Changes to a minibinder against HyCI

The target was the hydrogenase 3 maturation endopeptidase HyCI from Campylobacterales, or possibly one domain of it. The site lay on helices and neighbouring loops, where nonpolar side chains sat beside charged ones. The binder was a 94-residue minibinder. All structures, and every gain, loss or tie described here, were estimated by computation rather than measured.

Target sequence: MRKAILTIGNTLRGDDGVTTYLGKLIEAEDSLDWEIFYGEDVPESQFHKIREFNPDLVVVADAITGMRIGQVEVIDISNDVDYMYSTHNLPAPILMSYLKGFCKSVLFLGLTVDLENVLEVNENISKEAQVTAESALKKVLEIDSIF

Starting binder: MKVSFKLLGLDIAVEAINDFREVEITVNGEAKIFKLSPPPNSSQAEVVPAKDPNGDTVFVNLIIEKDDGDVTVYVIAYKAKGGEPEERPVRFKN

In silico complex, binder last:
């Protein structure tokens, strides 16, 4: 079972970097054997690499707003949800549709952050976002046990 | 060469031009040209907003992949109001 995560977020925009931090947590987790694609604010730049890796599962991880701060959810983005602050112009439904064209299992993992912590230039994520990423690692471990 | 089709009520045509250095997309008769990333193995995304016959906004997204110089354009359209996207891949061999 080949598993991958695509992290989305501008690491120069504070808590928009939360999924990159999650990627680092996954790299350090000895029980996980996932390939990590750091998309930052140009996630489409990773697509040819993801296709070449040919995963069975891709988790797309992104910072979202509109839910309780710190909440981590696997989201069905086929619905109209107010789910994302983003510095890139590729909408999540399009990204998911593209990945589903060659990967049989594609999940969207939303990490809820404080919008105020993504509006300023900051190379560090907040302590609150670090806790959120730790919760997301637990969700990734749960997903890993199922697939 | 030029591949024409409909997505979500839009007339779309796609062509790889200028020795596969560019992709031209025409949406309802209006053309735009996008320069491709130089490496022979690359991917990029572009977007063209348009109006459907009802006046509703539709976003025409292009995910463009180069694979050893061949170009595939995944044209993915969706309505700004929501609903299911429609997708058409178009392949150009160099």
């Amino acid at each position: 079972m080949r598993k991958a995560i695509l992290t989305i977020g501008n690491t120069l925009r504070g808590d928009d970097g939360v999924t990159t931090y999650l990627g680092k947590l996954i790299e350090a987790e000895d029980s996980l054997d996932w390939e990590i694609f750091y998309g930052e604010d140009v996630p489409e730049s990773q697509f040819h690499k993801i296709r070449e890796f040919n995963p069975d599962l891709v988790v797309v991880a992104d910072a979202i707003t509109g839910m309780r701060i710190g909440q981590v959810e696997v989201i069905d983005i086929s619905n109209d949800v107010d789910y994302m602050y983003s510095t890139h112009n590729l909408p999540a439904p399009i990204l998911m549709s593209y990945l589903k064209g060659f990967c049989k299992s594609v999940l969207f993992l939303g990490l809820t952050v404080d919008l105020e912590n993504v509006l300023e230039v900051n190379e560090n994520i907040s302590k609150e976002a670090q806790v959120t990423a730790e919760s997301a690692l637990k969700k990734v471990l749960e997903i890993d046990s199922i697939f | 060469m030029k591949v024409s089709f409909k997505l979500l009520g839009l007339d779309i045509a796609v062509e790889a031009i200028n020795d596969f250095r560019e992709v031209e997309i025409t949406v309802n008769g209006e053309a735009k040209i996008f320069k491709l990333s130089p490496p022979p193995n690359s991917s990029q995304a572009e977007v063209v907003p348009a109006k459907d016959p009802n006046g509703d906004t539709v976003f025409v997204n292009l995910i463009i992949e180069k694979d050893d110089g061949d170009v595939t354009v995944y044209v993915i359209a969706y309505k700004a109001k929501g609903g299911e996207p429609e997708e058409r891949p178009v392949r150009f061999k160099n």

At the start, the binder's Ser43, on strand 5, lay against target Phe47 and His48, hydrogen bonding to His48 and the nearby backbone. Binder Ala45 touched target Glu44 and Leu90. On strands 6 and 7, binder Asn61, Ile76 and Tyr78 gathered around target Ile94, while binder Ile63, Glu65 and Tyr74 met target Tyr98. Glu65 also formed a salt bridge with target Arg51. Each mutant was made from the running best, and every change was to the binder.

The first mutant, Asn61Tyr on strand 6, ranked far higher than the starting design. Asparagine had touched only target Ile94, whereas tyrosine also reached Leu90 and Pro91, and binder Tyr78 gained contact with target Pro93. The aromatic ring probably covered this nonpolar patch better than a short polar amide could. This mutant became the running best.

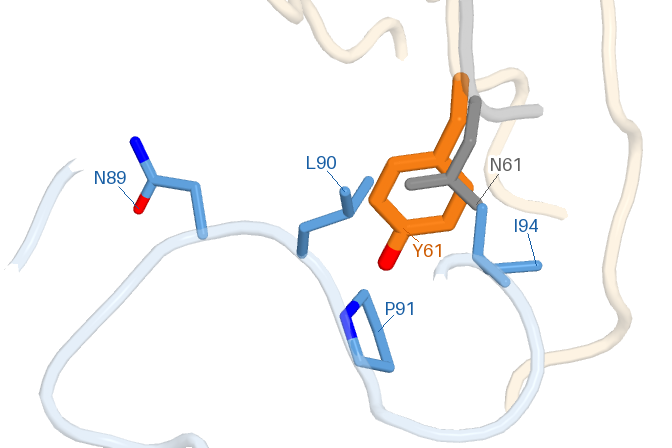
Asn61Tyr, with the old side chain in gray, the new one in orange, and target Asn89, Leu90, Pro91 and Ile94 in blue. The close-ups each come from a single predicted structure, whose polar contacts are dashed; the text goes by what most predictions agree on, which may be fewer bonds.

Ser42Ala, on strand 5, scored far below the running best. Both side chains only grazed target His48, but the neighbouring binder Ser43 lost its packing against target Phe47 and its hydrogen bonds to the backbone of target Ser45 and Phe47. The cost may have come indirectly, through the placement of Ser43. The mutant was set aside.

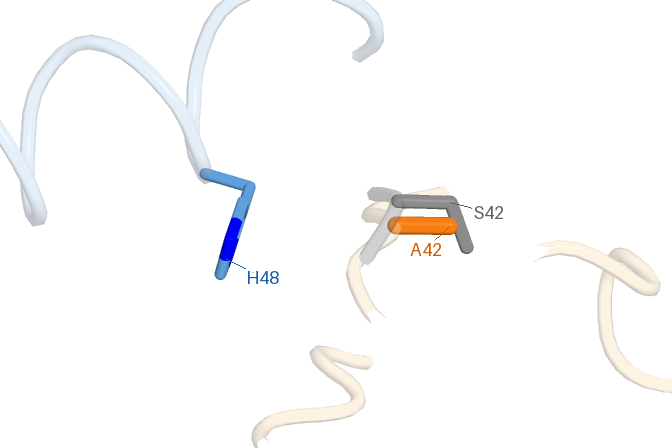
Ser42Ala beside target His48.

Together, Ser42Ala, Phe59Asp, Glu65Asp and Glu87Val were expected to help. Asp65 preserved the salt bridge to target Arg51 and the hydrogen bond to Tyr98. Binder position 59 still had no stable contact, and positions 42 and 87 still only brushed target His48 and Ser97, respectively. Binder Pro85 gained contact with target Pro93, while Ser43 of the binder lost hydrogen bonds to the target backbone. No single change could be credited, and all four were carried forward, including the alanine that had fared badly alone.

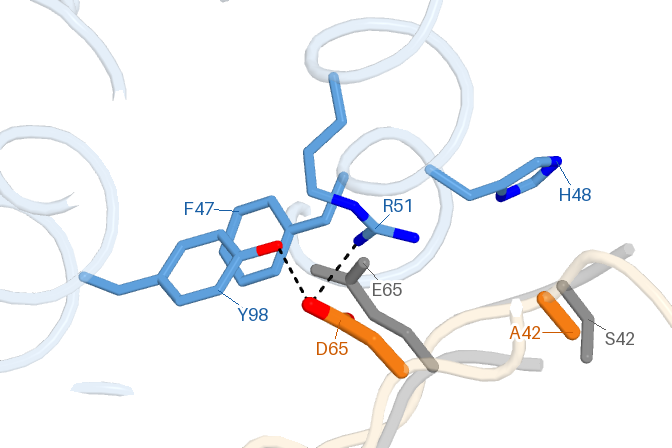
Glu65Asp and Ser42Ala with target Phe47, His48, Arg51 and Tyr98.

With Pro85Ser, on strand 8, the design ranked far lower. The proline ring had rested on target Pro93 and Ile94, and serine gave up both for a faint touch on Ser97. A small polar side chain seemed a poor cover for that hydrophobic surface, and proline stayed.

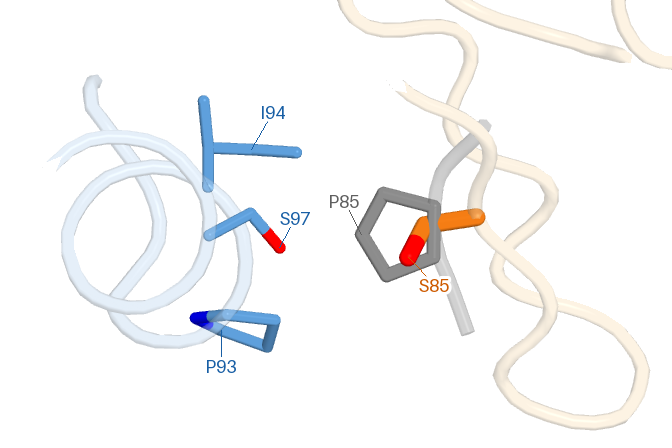
Pro85Ser with target Pro93, Ile94 and Ser97.

The loop change Leu8Lys scored about level with the running best. Neither residue held a contact with the target. A new contact between binder Glu84 and target Ser78 brought no evident benefit, and the change was not kept.

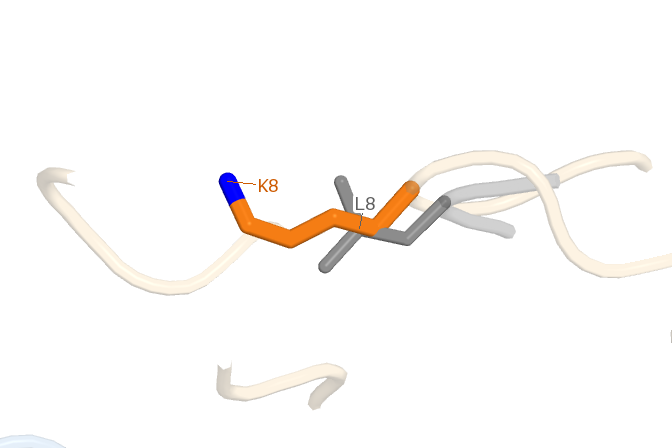
Leu8Lys, with no target residue near enough to draw.

Leu7Glu, one position earlier in that loop, ranked higher. This position also lacked a lasting target contact before and after. Elsewhere, binder Ala45 replaced Tyr61 against target Leu90, and binder Pro85 and Val87 settled onto target Ser97. A small shift in how the binder sat may have been responsible, though its link to the glutamate was unclear. The change joined the running best.

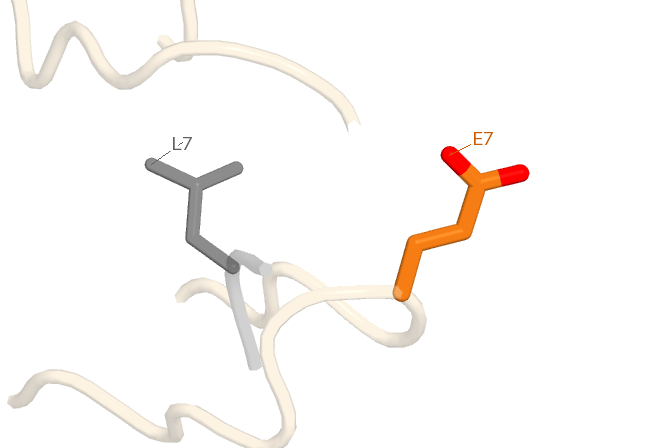
Leu7Glu, with the old binder laid onto the new pose and no target residue close enough to show.

Asn41Gln, on strand 5, was expected to hurt considerably. The longer amide lost a marginal contact with target His48, which binder Ala42 now leaned on. Binder Ser43 lost its packing with target Phe47 and its hydrogen bond to Arg51, and binder Asp67 lost its salt bridge to the same arginine. These indirect losses offered a plausible explanation, and Asn41 was retained.

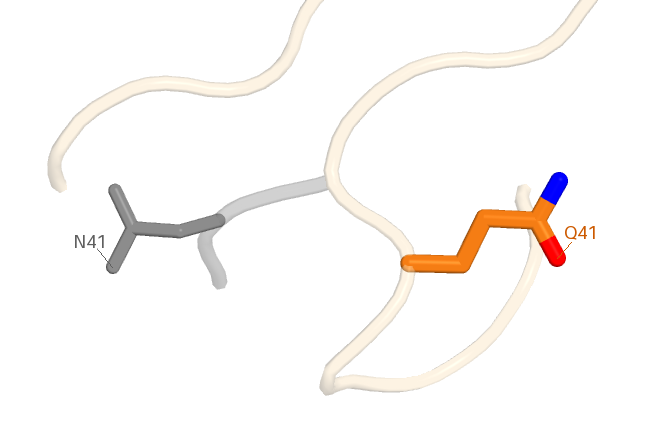
Asn41Gln, with the old binder overlaid on the new pose and no target residue within drawing range.

The reversion Asp65Glu left the ranking essentially unchanged. Either acid paired with target Arg51 and hydrogen bonded to Tyr98, although glutamate no longer packed against that tyrosine. Binder Ser43 and Asp67 lost the same contacts as in the previous mutant, but here Ser43 gained hydrogen bonds to target Glu44, Phe47 and His48, perhaps in compensation. Both lengths of acid appeared acceptable, and Asp65 stayed.

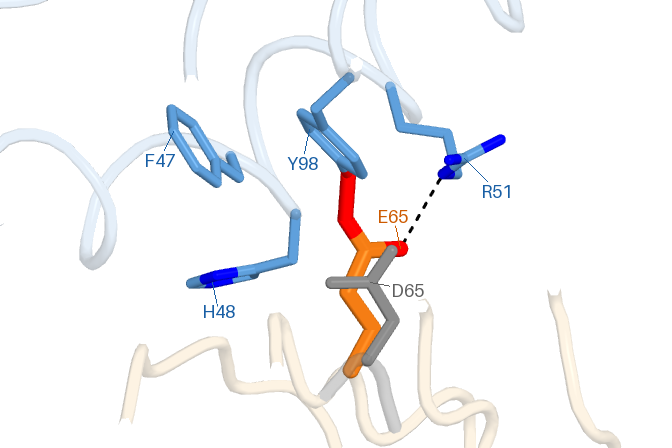
Asp65Glu among target Phe47, His48, Arg51 and Tyr98.

Ser43Asp scored below the running best. Serine had touched target Phe47 and hydrogen bonded to Arg51 and the His48 backbone, while aspartate lay against target Ser45 and His48 without those bonds. Binder Asp65 and Asp67 picked up contacts with His48, but the former lost target Tyr98 and the latter its salt bridge to Arg51. A carboxylate is larger than a hydroxyl and cannot donate a hydrogen bond, which may explain the result. The change was dropped.

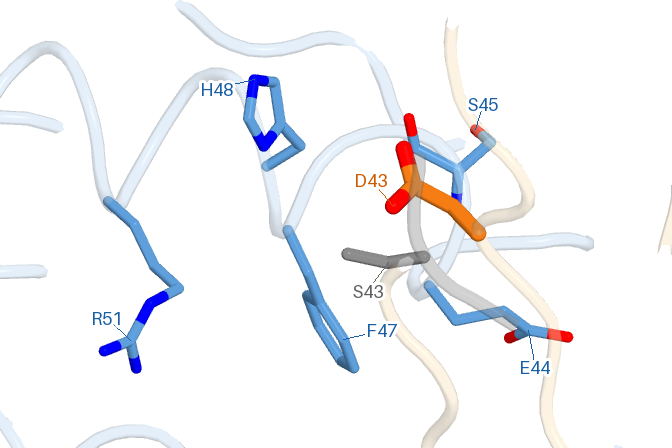
Ser43Asp with target Glu44, Ser45, Phe47, His48 and Arg51.

A mutant combining Gln44Val, Asp65His, Lys66Leu and Pro85Arg ranked far lower. The binder adopted a different pose. Its His65 met target Ile94 instead of Arg51 and Tyr98, its Val44 reached target Tyr98, and its Leu66 had no stable partner. Binder Arg85 left the patch that proline had covered, forming a salt bridge with target Glu44 and hydrogen bonds to Asp41, His88 and Asn89. These new polar contacts apparently did not make up for the old interface. The blame could not be assigned to one change, and none was kept.

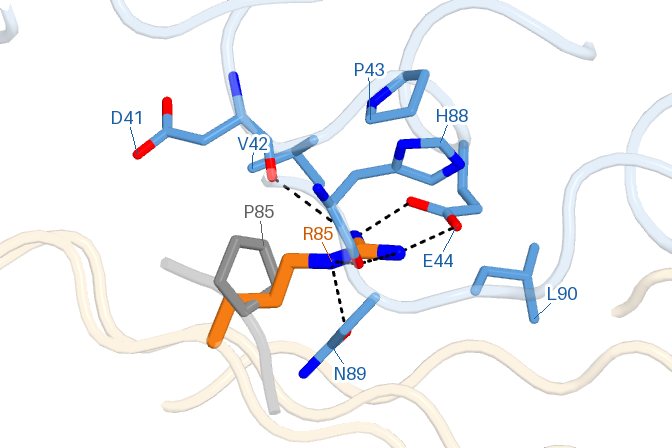
Pro85Arg, with the old binder laid onto the new pose, near target Asp41, Glu44, His88 and Asn89.

Shortening a strand 5 amide with Gln44Asn was expected to hurt. Both residues only skimmed target Glu44, so the contacts did not explain the result. The binder kept its glutamine.

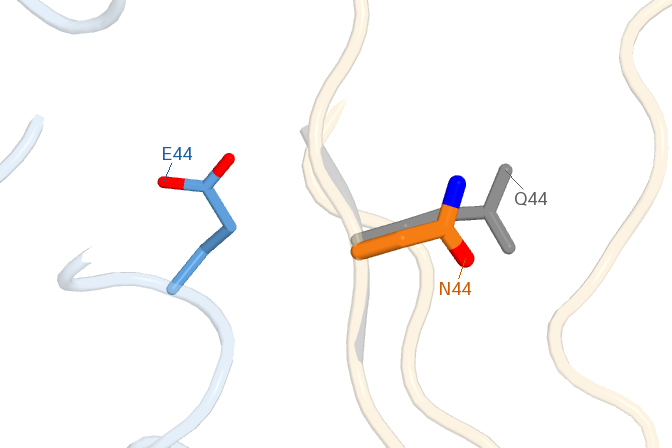
Gln44Asn next to target Glu44.

Val87Ile, on strand 8, roughly tied with the running best. Isoleucine maintained the contact with target Ser97 and extended to Tyr98, but the added packing gave no clear advantage. Valine remained.

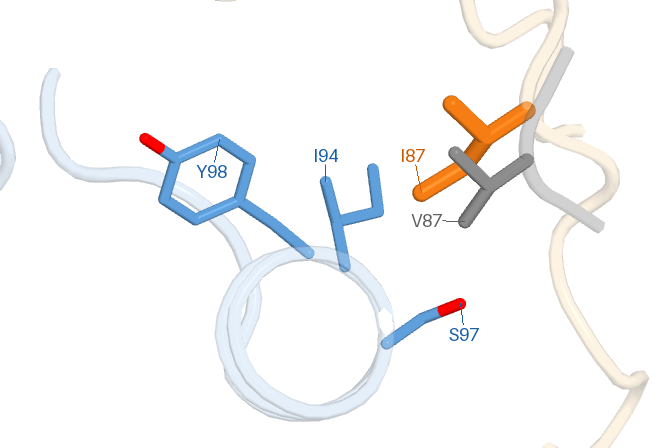
Val87Ile with target Ile94, Ser97 and Tyr98.

Pro85Phe scored about the same as the running best. Phenylalanine covered target Pro93, Ile94 and Ser97 as proline had, while binder Val87 lost its contact with Ser97. Taken with the serine mutant, this suggested that nonpolar coverage mattered more here than proline's constrained backbone. The change was not adopted.

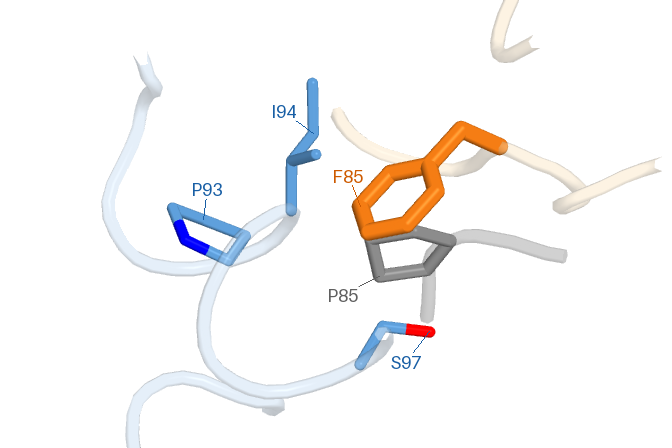
Pro85Phe with target Pro93, Ile94 and Ser97.

The Ala42Val mutant ranked lower. Alanine had lightly brushed target His48 and Arg51, and valine brushed only His48. Binder Asp67 lost its salt bridge to Arg51, and binder Pro85 came away from target Ser97. The branched side chain may have disturbed the fit without adding packing of its own, and Ala42 was kept.

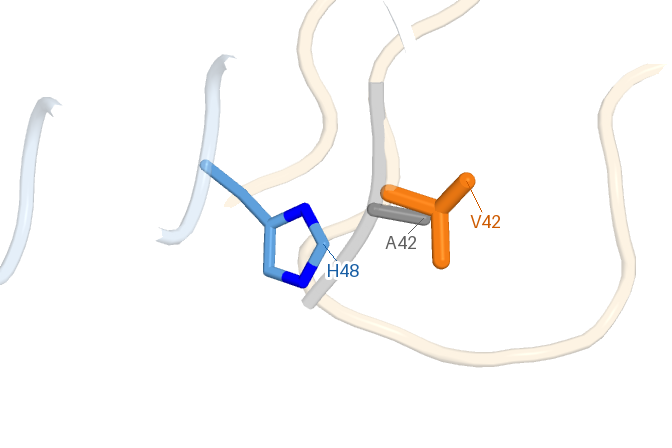
Ala42Val near target His48.

Ser43Tyr scored far below the running best. The mutant could not be placed reliably on the target, so there were no new contacts to compare. A bulky ring probably could not fit where serine had nestled among target Phe47, His48 and Arg51. Serine stayed.

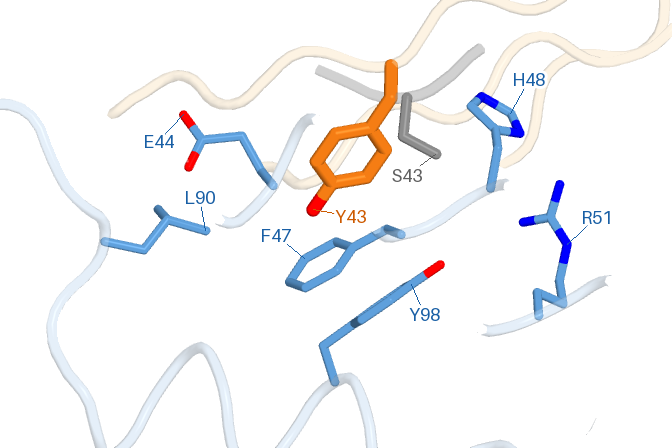
Ser43Tyr with target Glu44, Phe47, His48, Arg51, Leu90 and Tyr98.

Val90Ala, on strand 8, was expected to help. Neither side chain made a persistent contact with the target, and the interface offered no explanation. The change was carried forward.

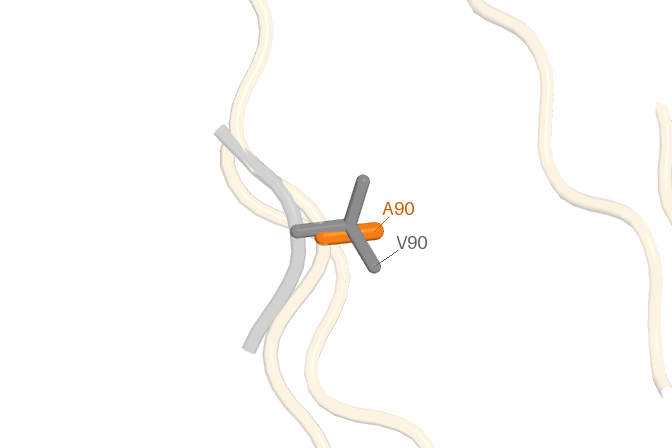
Val90Ala, with no target residue close enough to appear.

That mutant was the best overall, ranking far higher than the start, with a confidently predicted interface. It carried Leu7Glu, Ser42Ala, Phe59Asp, Asn61Tyr, Glu65Asp, Glu87Val and Val90Ala.

Final binder: MKVSFKELGLDIAVEAINDFREVEITVNGEAKIFKLSPPPNASQAEVVPAKDPNGDTVDVYLIIDKDDGDVTVYVIAYKAKGGEPEVRPARFKN

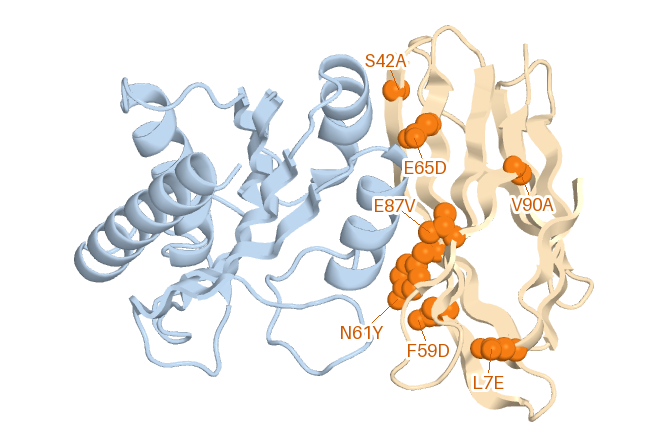
The final complex, with the target in pale blue, the binder in pale orange and side chains that differ from the start as orange spheres.

The predictions favored a binder that covered the target's nonpolar surface with aromatic and aliphatic side chains. Binder Tyr61, the clearest single gain, joined Ile76, Tyr78 and Pro85 around target Ile94 and the nearby prolines. Position 85 accepted proline or phenylalanine, but not serine. Binder Ile63 and Tyr74 covered target Tyr98, binder Ala45 met target Glu44 and Leu90, and valine or isoleucine at binder position 87 served against target Ser97.

On the polar side, the predictions favored a small hydroxyl at binder position 43, beside target Phe47 and His48, and an acid of either length at binder position 65, facing target Arg51 and Tyr98. Binder Asp67 added a salt bridge to Arg51, though one mutant lost it at no net cost. The predictions disfavored aspartate or tyrosine at position 43, and every single change tried across binder positions 41 to 44 ranked lower, even where the side chain hardly reached the target. They also favored binder Glu7 and Ala90, for reasons that direct contacts did not reveal.